# Mutations in a Nanobody Modelled Against Ribosomal Protein L30

The target was bacterial 50S ribosomal protein L30.

Target sequence: MTDVATKPKGPSRRARKAAGGRAIKVTLVRSLIGSPRDQRETAKGLGLRKLRSHAVLEDTPAVRGMVRKIAHAVEVETVEKP

Starting nanobody sequence: QVQLVESGGGVVQPGRSLRLSCAASGSISSIRFMGWYRQAPGKQRELVASIMVGSGITNYADSVKGRFTISRDNSKNTMYLQMNSLKPEDTAVYYCYAMTNDDIDDDTVYVKFYWGQGTQVTVSS

Predicted complex (target, then binder):
């Protein structure tokens, strides 16, 4: 009699993130050339390095704050977490 | 996977200083931002400060501007929060976080967050 568990044990970190339920997809749609350095570096840190780049992020207050800095240059879309 | 370990918390009197540390290990080459959140009893977790890896550009909550300084030592993969002029309102558990980027395809990146266990800071007489 073998009770070999093939499923994950304990609370899943994935489940906690999924309990937040939603992600956002952020698309760079305007150039940040000529913009302040903090805006350009924020976009770079989010992976938005050129026009039409996309980033899929957890919808958290930290993320929303970063996106707000560049709100004029991005489109934001709420998506379901994969 | 990224692991984060905070240290440097403690009990101090108002007006004093503390320096928090957050050591990062694991898949650290993909870290793009690091920062600190805090959570006081019965309150929501709030952003304190963040720093972009590489450029060193920082961001602060209004409540800590001019008092707290975030910095990072790339050679040690360690982030610091220098907290000066501490007030009782700064009492909270401080959590460090890291944000990583993973490529999904040529045009799309998935961004993940990792959190430390927290370190208690108590400012009281």

No binding was measured for this chapter: every structure and every outcome is a computed prediction. Residues are numbered sequentially along each chain as shown.

## Phe113Asp

The first mutation replaced Phe113, in the nanobody's CDR3, with aspartate. The starting design had no reliable predicted pose, so the contacts of Phe113 were unknown. The sequence containing Phe113Asp was predicted to bind the target with about unchanged tightness, and the starting design remained the current lead. The mutant had no dependable pose either, so its contacts could not explain the result.

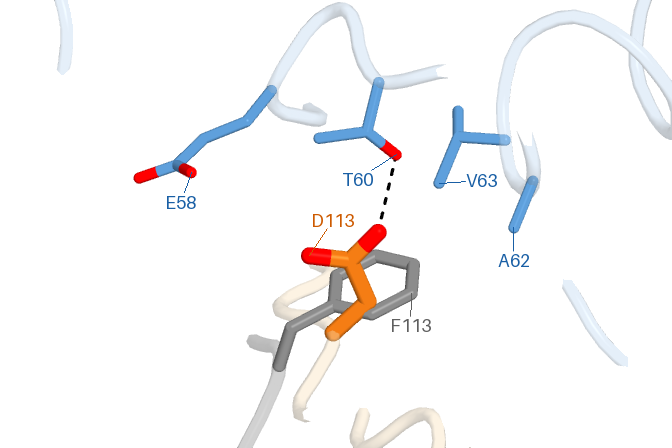
Phe113Asp in the binder, with the old side chain in gray, the new one in orange and target residues Glu58, Thr60, Ala62 and Val63 in blue. Here and below, any dashes link polar atoms that lie close in one sampled model; the text follows the consensus of the predictions, so the two can differ.

## Phe33Met, Ser55Lys and Phe113Leu

This mutant changed CDR1 (Phe33Met), CDR2 (Ser55Lys) and CDR3 (Phe113Leu). What the three original residues touched was still unknown. With the mutations in place, predicted binding stayed about level, and the lead was kept. In the mutant's model, Met33 packed against the target's Met66 and Leu113 against its Thr60. Lys55 lay along target Glu41 but also close to target Arg37, and that like charge may have offset what the other contacts offered.

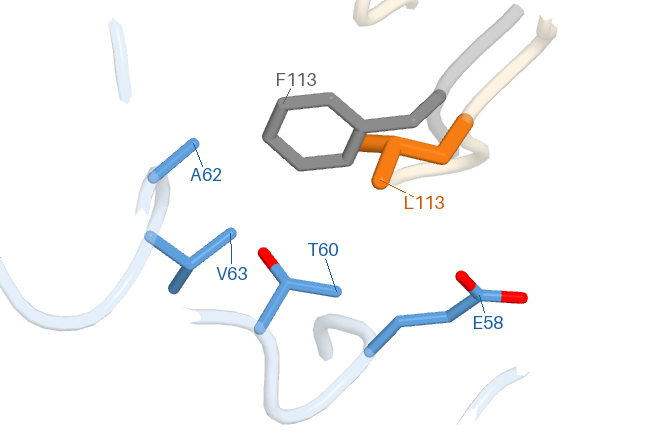
Phe113Leu in the binder, shown with target residues Glu58, Thr60, Ala62 and Val63.

## Met52Ile, Asp103Pro and Phe113Asp

Here Phe113Asp returned alongside Met52Ile in CDR2 and Asp103Pro in CDR3, again with no known contacts for the old residues. Benchmarked against the current lead, the mutant ranked about equally for predicted binding and was not carried forward. Ile52 was modelled against target Glu41, Asp113 formed a hydrogen bond to target Thr60, and Pro103 held no stable target contact. One polar contact may not have repaid the loss of a large aromatic side chain at position 113.

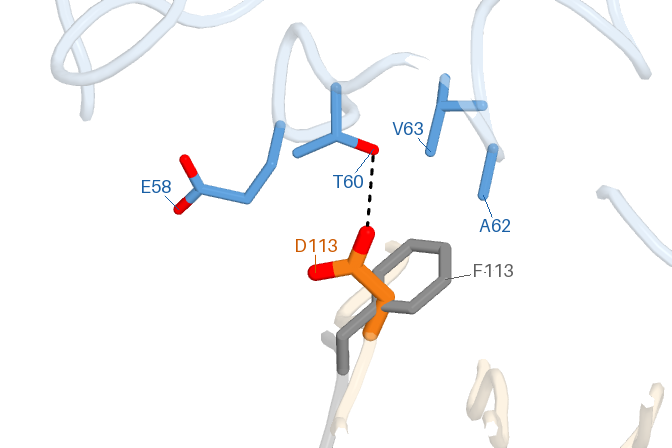
Phe113Asp in the binder, shown with target residues Glu58, Thr60, Ala62 and Val63.

## Ile57Phe, Asp107Tyr and Val109Ile

The next mutant carried Ile57Phe in CDR2 with Asp107Tyr and Val109Ile in CDR3. The lead still offered no trustworthy contacts for comparison. Tried together, the mutations held binding about steady, per the model, and the lead did not change. Phe57 packed on target Asp38 and Glu41, and Tyr107 on target Ser53. Ile109 lay against target Gly47 and Ala55, and its backbone paired with those of target His54 and Val56. These contacts look favorable, so they do not explain the lack of gain.

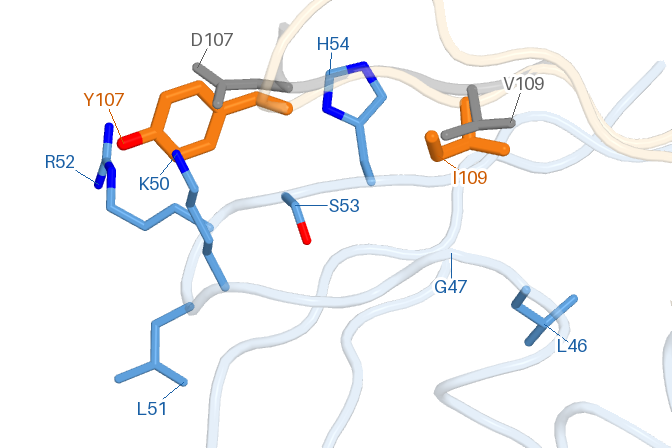
Val109Ile and Asp107Tyr in the binder, shown with target residues Leu46, Gly47, Lys50, Leu51, Arg52, Ser53 and His54.

## Tyr110Met

A single CDR3 mutation followed, at a tyrosine whose contacts were unresolved. Incorporating Tyr110Met was predicted to boost affinity, and the mutant became the current lead. Met110 packed on the target's Val56 and Pro82, a plausible match between nonpolar side chains. This was also the first lead with a dependable pose, so later mutations could be compared contact by contact.

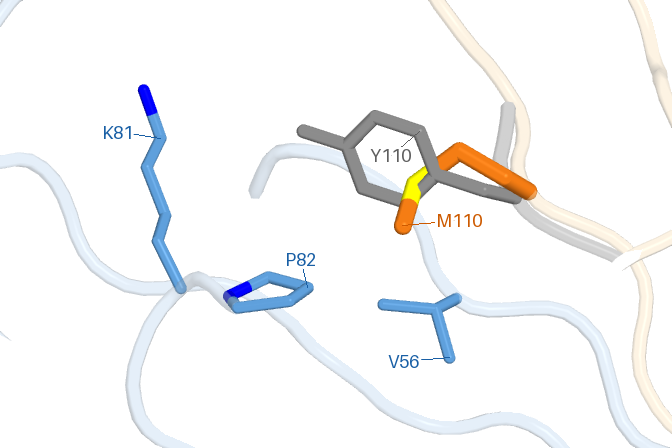
Tyr110Met in the binder, shown with target residues Val56, Lys81 and Pro82.

## Met52Ile and Phe113Val

Both mutations made a nonpolar side chain smaller. In the lead, Met52 (CDR2) packed on target Glu41 and Thr42, and Phe113 (CDR3) on target Val63. The sequence containing Met52Ile and Phe113Val was predicted to bind the target more tightly, and it became the lead. Ile52 kept only Glu41, while Val113 grazed Glu58, Thr60 and Val63. Elsewhere, binder Phe33 gained target Leu46, and Met99 exchanged Leu46 for Ala62 and Val63; Tyr37 lost a hydrogen bond to the backbone of Ala62. The new nonpolar contacts may have outweighed that loss, but the two mutations were not separated.

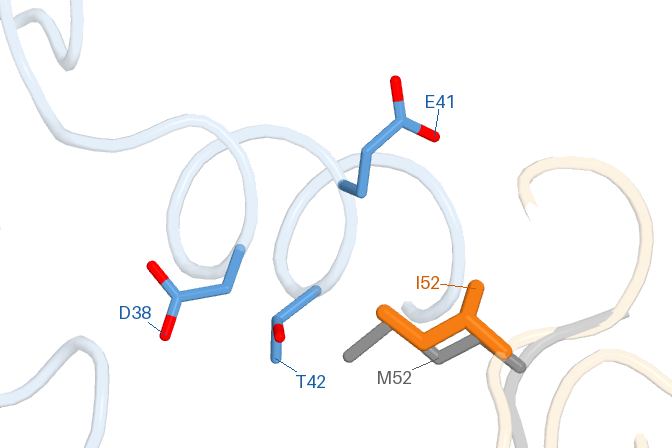
Met52Ile in the binder, shown with target residues Asp38, Glu41 and Thr42.

## Asn101Thr, Val109Thr and Met110Tyr

All three mutations fell in CDR3, and Met110Tyr restored the starting residue. In the lead, the Asn101 side chain formed a hydrogen bond to the backbone of target Gly45, Val109 packed on target Gly47 and Ala55, and Met110 covered Val56 and Pro82. With the mutations in place, predicted binding rose, and the mutant was carried forward. Thr101 merely grazed Gly45. Thr109 packed on target Leu46 and Gly47 and kept its backbone pairing with His54 and Val56, while Tyr110 covered the same two residues as Met110. Binder Tyr37 now packed on target Pro61 and regained its hydrogen bond to the backbone of Ala62, which may have compensated for the bond lost at position 101.

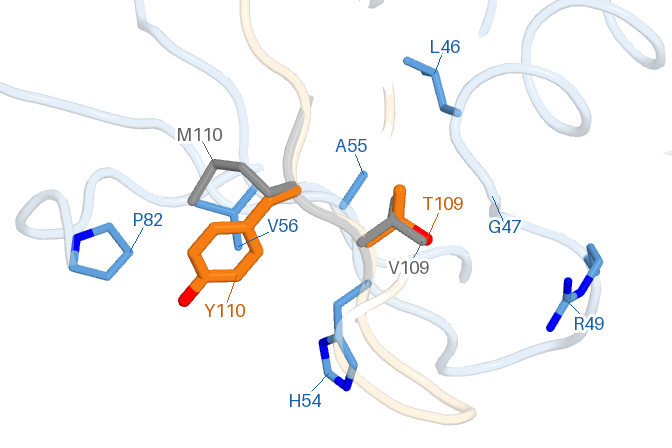
Val109Thr and Met110Tyr in the binder, shown with target residues Leu46, Gly47, Arg49, His54, Ala55, Val56 and Pro82.

## Ile28Val, Asp102Thr and Ile104Leu

This mutant combined Ile28Val in CDR1 with Asp102Thr and Ile104Leu in CDR3. None of the three original residues held a stable contact with the target. Benchmarked against the current lead, the mutant ranked higher for predicted binding and replaced it. Val28 and Thr102 still made no lasting contact, but Leu104 packed on the target's Pro82. That nonpolar contact is the likeliest visible source of the gain, though the mutations were not tested singly.

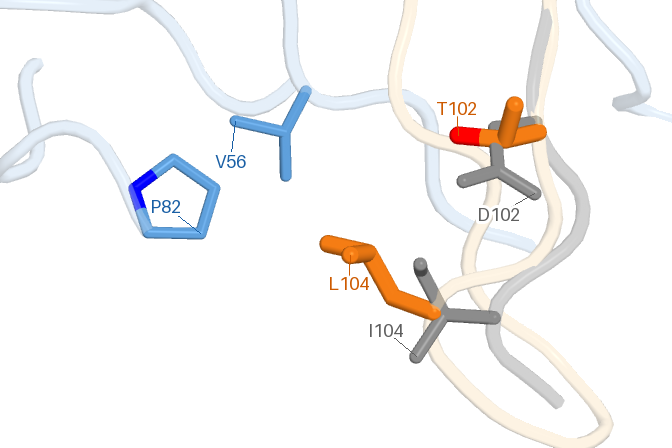
Ile104Leu and Asp102Thr in the binder, shown with target residues Val56 and Pro82.

## Ile52Lys

Ile52, in CDR2, packed on target Glu41, and this mutation put a positive charge there. Tried alone, Ile52Lys made binding drop, per the model, so isoleucine was retained. Lys52 still packed on Glu41 and even formed a salt bridge with it. The contacts therefore do not account for the loss; perhaps the charged side chain paid more to shed its water than the salt bridge returned.

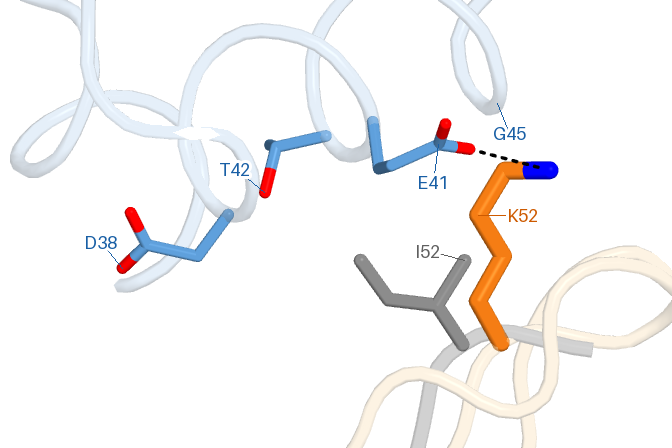
Ile52Lys in the binder, shown with target residues Asp38, Glu41, Thr42 and Gly45.

## Asn59Trp, Met99Lys and Tyr110Gly

Asn59 (CDR2) only grazed target Lys69. In CDR3, Met99 packed on target Ala62, Val63 and Met66, and Tyr110 on Val56 and Pro82. Incorporating all three mutations was predicted to reduce affinity greatly, and the lead stood. No reliable pose remained. Lys99 would place a charge among nonpolar residues and Gly110 has no side chain to pack, so either may have contributed.

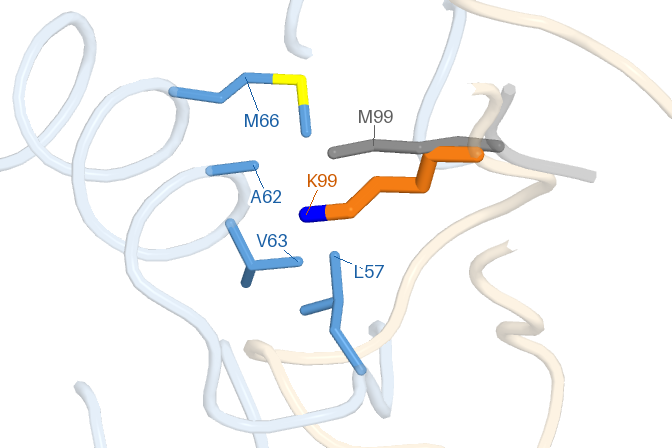
Met99Lys in the binder, laid onto the earlier design's pose, with target residues Leu57, Ala62, Val63 and Met66.

## Asp103Pro and Lys112Pro

Two CDR3 residues became proline. Asp103 had grazed target Arg49, and Lys112 target Glu58. The sequence containing Asp103Pro and Lys112Pro was predicted to bind the target more tightly, and it became the lead. Pro103 made no stable contact and Pro112 still only grazed Glu58. Nearby, Val113 gained packing on Glu58, while Met99 lost Ala62 and Thr109 lost Leu46. These mixed changes do not explain the improvement.

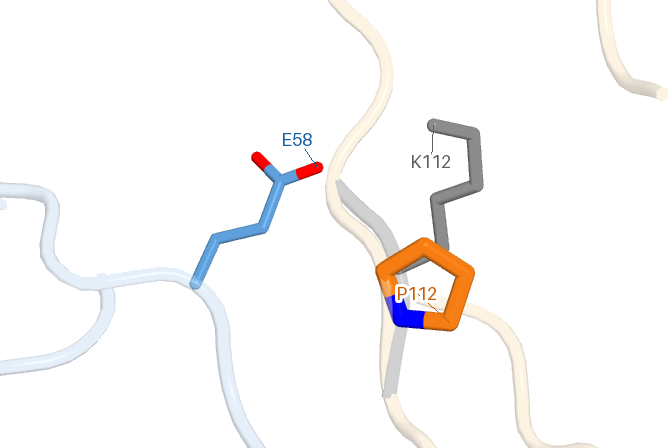
Lys112Pro in the binder, shown with target residue Glu58.

## Phe33Met and Ile57Asp

In the lead, Phe33 (CDR1) packed on target Thr42, Gly45, Leu46 and Met66, and Ile57 (CDR2) on target Arg37, Asp38 and Glu41. With Phe33Met and Ile57Asp in place, predicted binding fell sharply, and neither was kept. Met33 retained only Gly45 and Met66, and binder Val111 lost Leu46. Asp57 formed a salt bridge with Arg37 but sat close to Glu41, whose like charge probably worked against it.

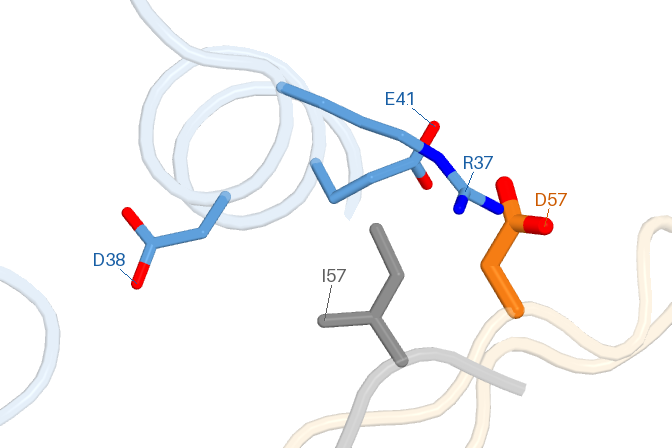
Ile57Asp in the binder, shown with target residues Arg37, Asp38 and Glu41.

## Arg32Lys and Met99Asn

Arg32 (CDR1) grazed target Gly45, while Met99 (CDR3) packed on target Val63 and Met66. Benchmarked against the current lead, the mutant ranked far lower for predicted binding and was dropped. Lys32 packed on Gly45, but Asn99 barely reached Val63. Phe33 also lost Thr42, and Ile57 lost Arg37. A polar side chain facing nonpolar Val63 and Met66 is the likelier weakness, although the pair was not separated.

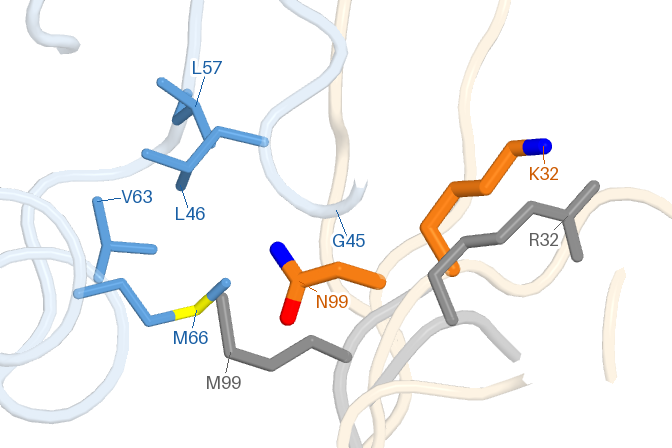
Met99Asn and Arg32Lys in the binder, shown with target residues Gly45, Leu46, Leu57, Val63 and Met66.

## Phe33Tyr, Met99Ile and Tyr110Val

These mutations altered three packing residues at once: Phe33 against target Thr42, Gly45, Leu46 and Met66; Met99 against Val63 and Met66; and Tyr110 against Val56 and Pro82. Tried together, they made binding drop steeply, per the model, and the lead was unchanged. The pose was no longer dependable, so no new contacts could be read. The smaller Val110 may have covered less of the target, but the damage cannot be assigned to one position.

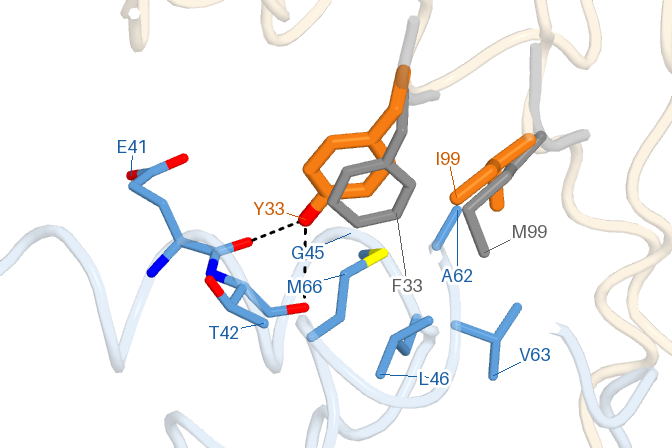
Phe33Tyr and Met99Ile in the binder, shown with target residues Glu41, Thr42, Gly45, Leu46, Ala62, Val63 and Met66.

## Met34Ile, Thr109Val and Val113Asp

Met34 (CDR1) had no stable target contact. In CDR3, Thr109 paired through its backbone with target His54 and Val56, and Val113 packed on target Glu58. Incorporating the three mutations was predicted to reduce affinity greatly, and the lead was retained. Val109 kept the backbone pairing and added packing on Gly47 and Ala55. Asp113, however, set a negative charge beside Glu58, and Phe33 lost Thr42, Gly45 and Leu46. Repulsion at Glu58 is a reasonable suspect.

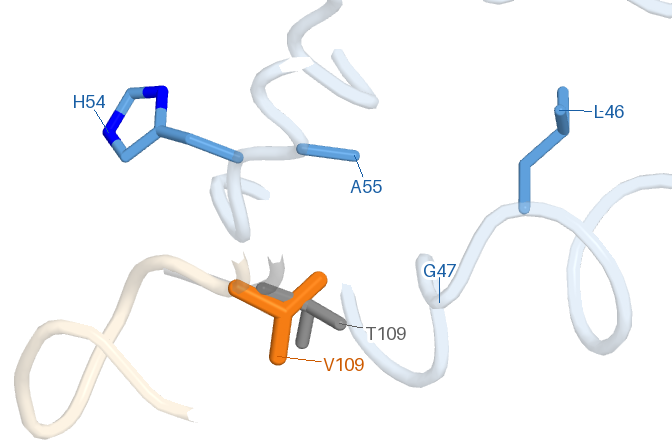
Thr109Val in the binder, shown with target residues Leu46, Gly47, His54 and Ala55.

## Ile57Leu, Tyr97Glu and Tyr110Phe

Ile57 (CDR2) packed on target Arg37, Asp38 and Glu41. In CDR3, Tyr97 grazed target Ala62, and Tyr110 packed on Val56 and Pro82. The sequence containing all three mutations was predicted to bind the target far more loosely, and it was not adopted. Leu57 and Phe110 touched the same target residues as before, and Glu97 only grazed Thr60 and Ala62. The contacts thus leave the large drop unexplained, though the new charge at position 97 may have been unfavorable.

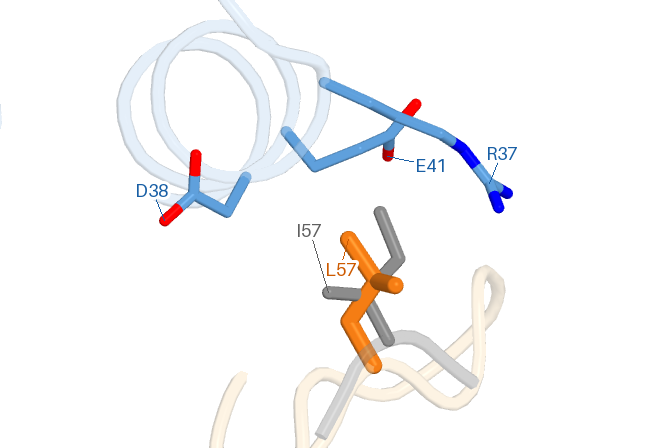
Ile57Leu in the binder, shown with target residues Arg37, Asp38 and Glu41.

## The Best Design

The best design was the Asp103Pro and Lys112Pro mutant, with the earlier accepted mutations beneath it. It was predicted to bind far better than the starting design, with a confidently modelled interface.

Final nanobody sequence: QVQLVESGGGVVQPGRSLRLSCAASGSVSSIRFMGWYRQAPGKQRELVASIIVGSGITNYADSVKGRFTISRDNSKNTMYLQMNSLKPEDTAVYYCYAMTTTPLDDDTTYVPVYWGQGTQVTVSS

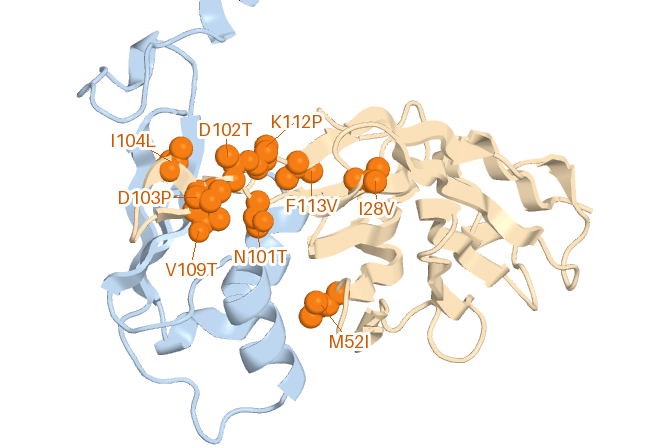
The whole final complex, with the target in pale blue, the binder in pale orange and the side chains that differ from the start as orange spheres.

## What This Target Wants from a Binder

The predictions favor a largely nonpolar binding surface. Phe33 covered target Thr42, Gly45, Leu46 and Met66, and Met99 covered Val63 and Met66. Every replacement tried at these positions in a lead with a dependable pose accompanied a large predicted loss, though always alongside other mutations. Retaining an aromatic residue at 33 and a long nonpolar one at 99 is the cautious choice.

At position 110, a side chain able to cover target Val56 and Pro82 seems useful. Methionine helped when tested alone and tyrosine served in the final design, whereas glycine and valine appeared only in mutants that fared far worse. Phenylalanine did too, despite making the same contacts, so packing is not the whole story. Leu104 adds to the nonpolar cover on Pro82.

Around target Arg37, Asp38 and Glu41, the predictions favor isoleucine at 52 and 57. Lysine at 52 is the clearest warning, since it was tested alone and lost despite its salt bridge. Near target Glu58, a small nonpolar residue such as Val113 looks safer than aspartate. The backbone pairing of residue 109 with target His54 and Val56 survived with isoleucine, valine or threonine, so that side chain seems less decisive. In the final model, Asp107 also formed a salt bridge with target Lys50, which suggests that charge is best placed where an opposite charge waits and no like charge lies close.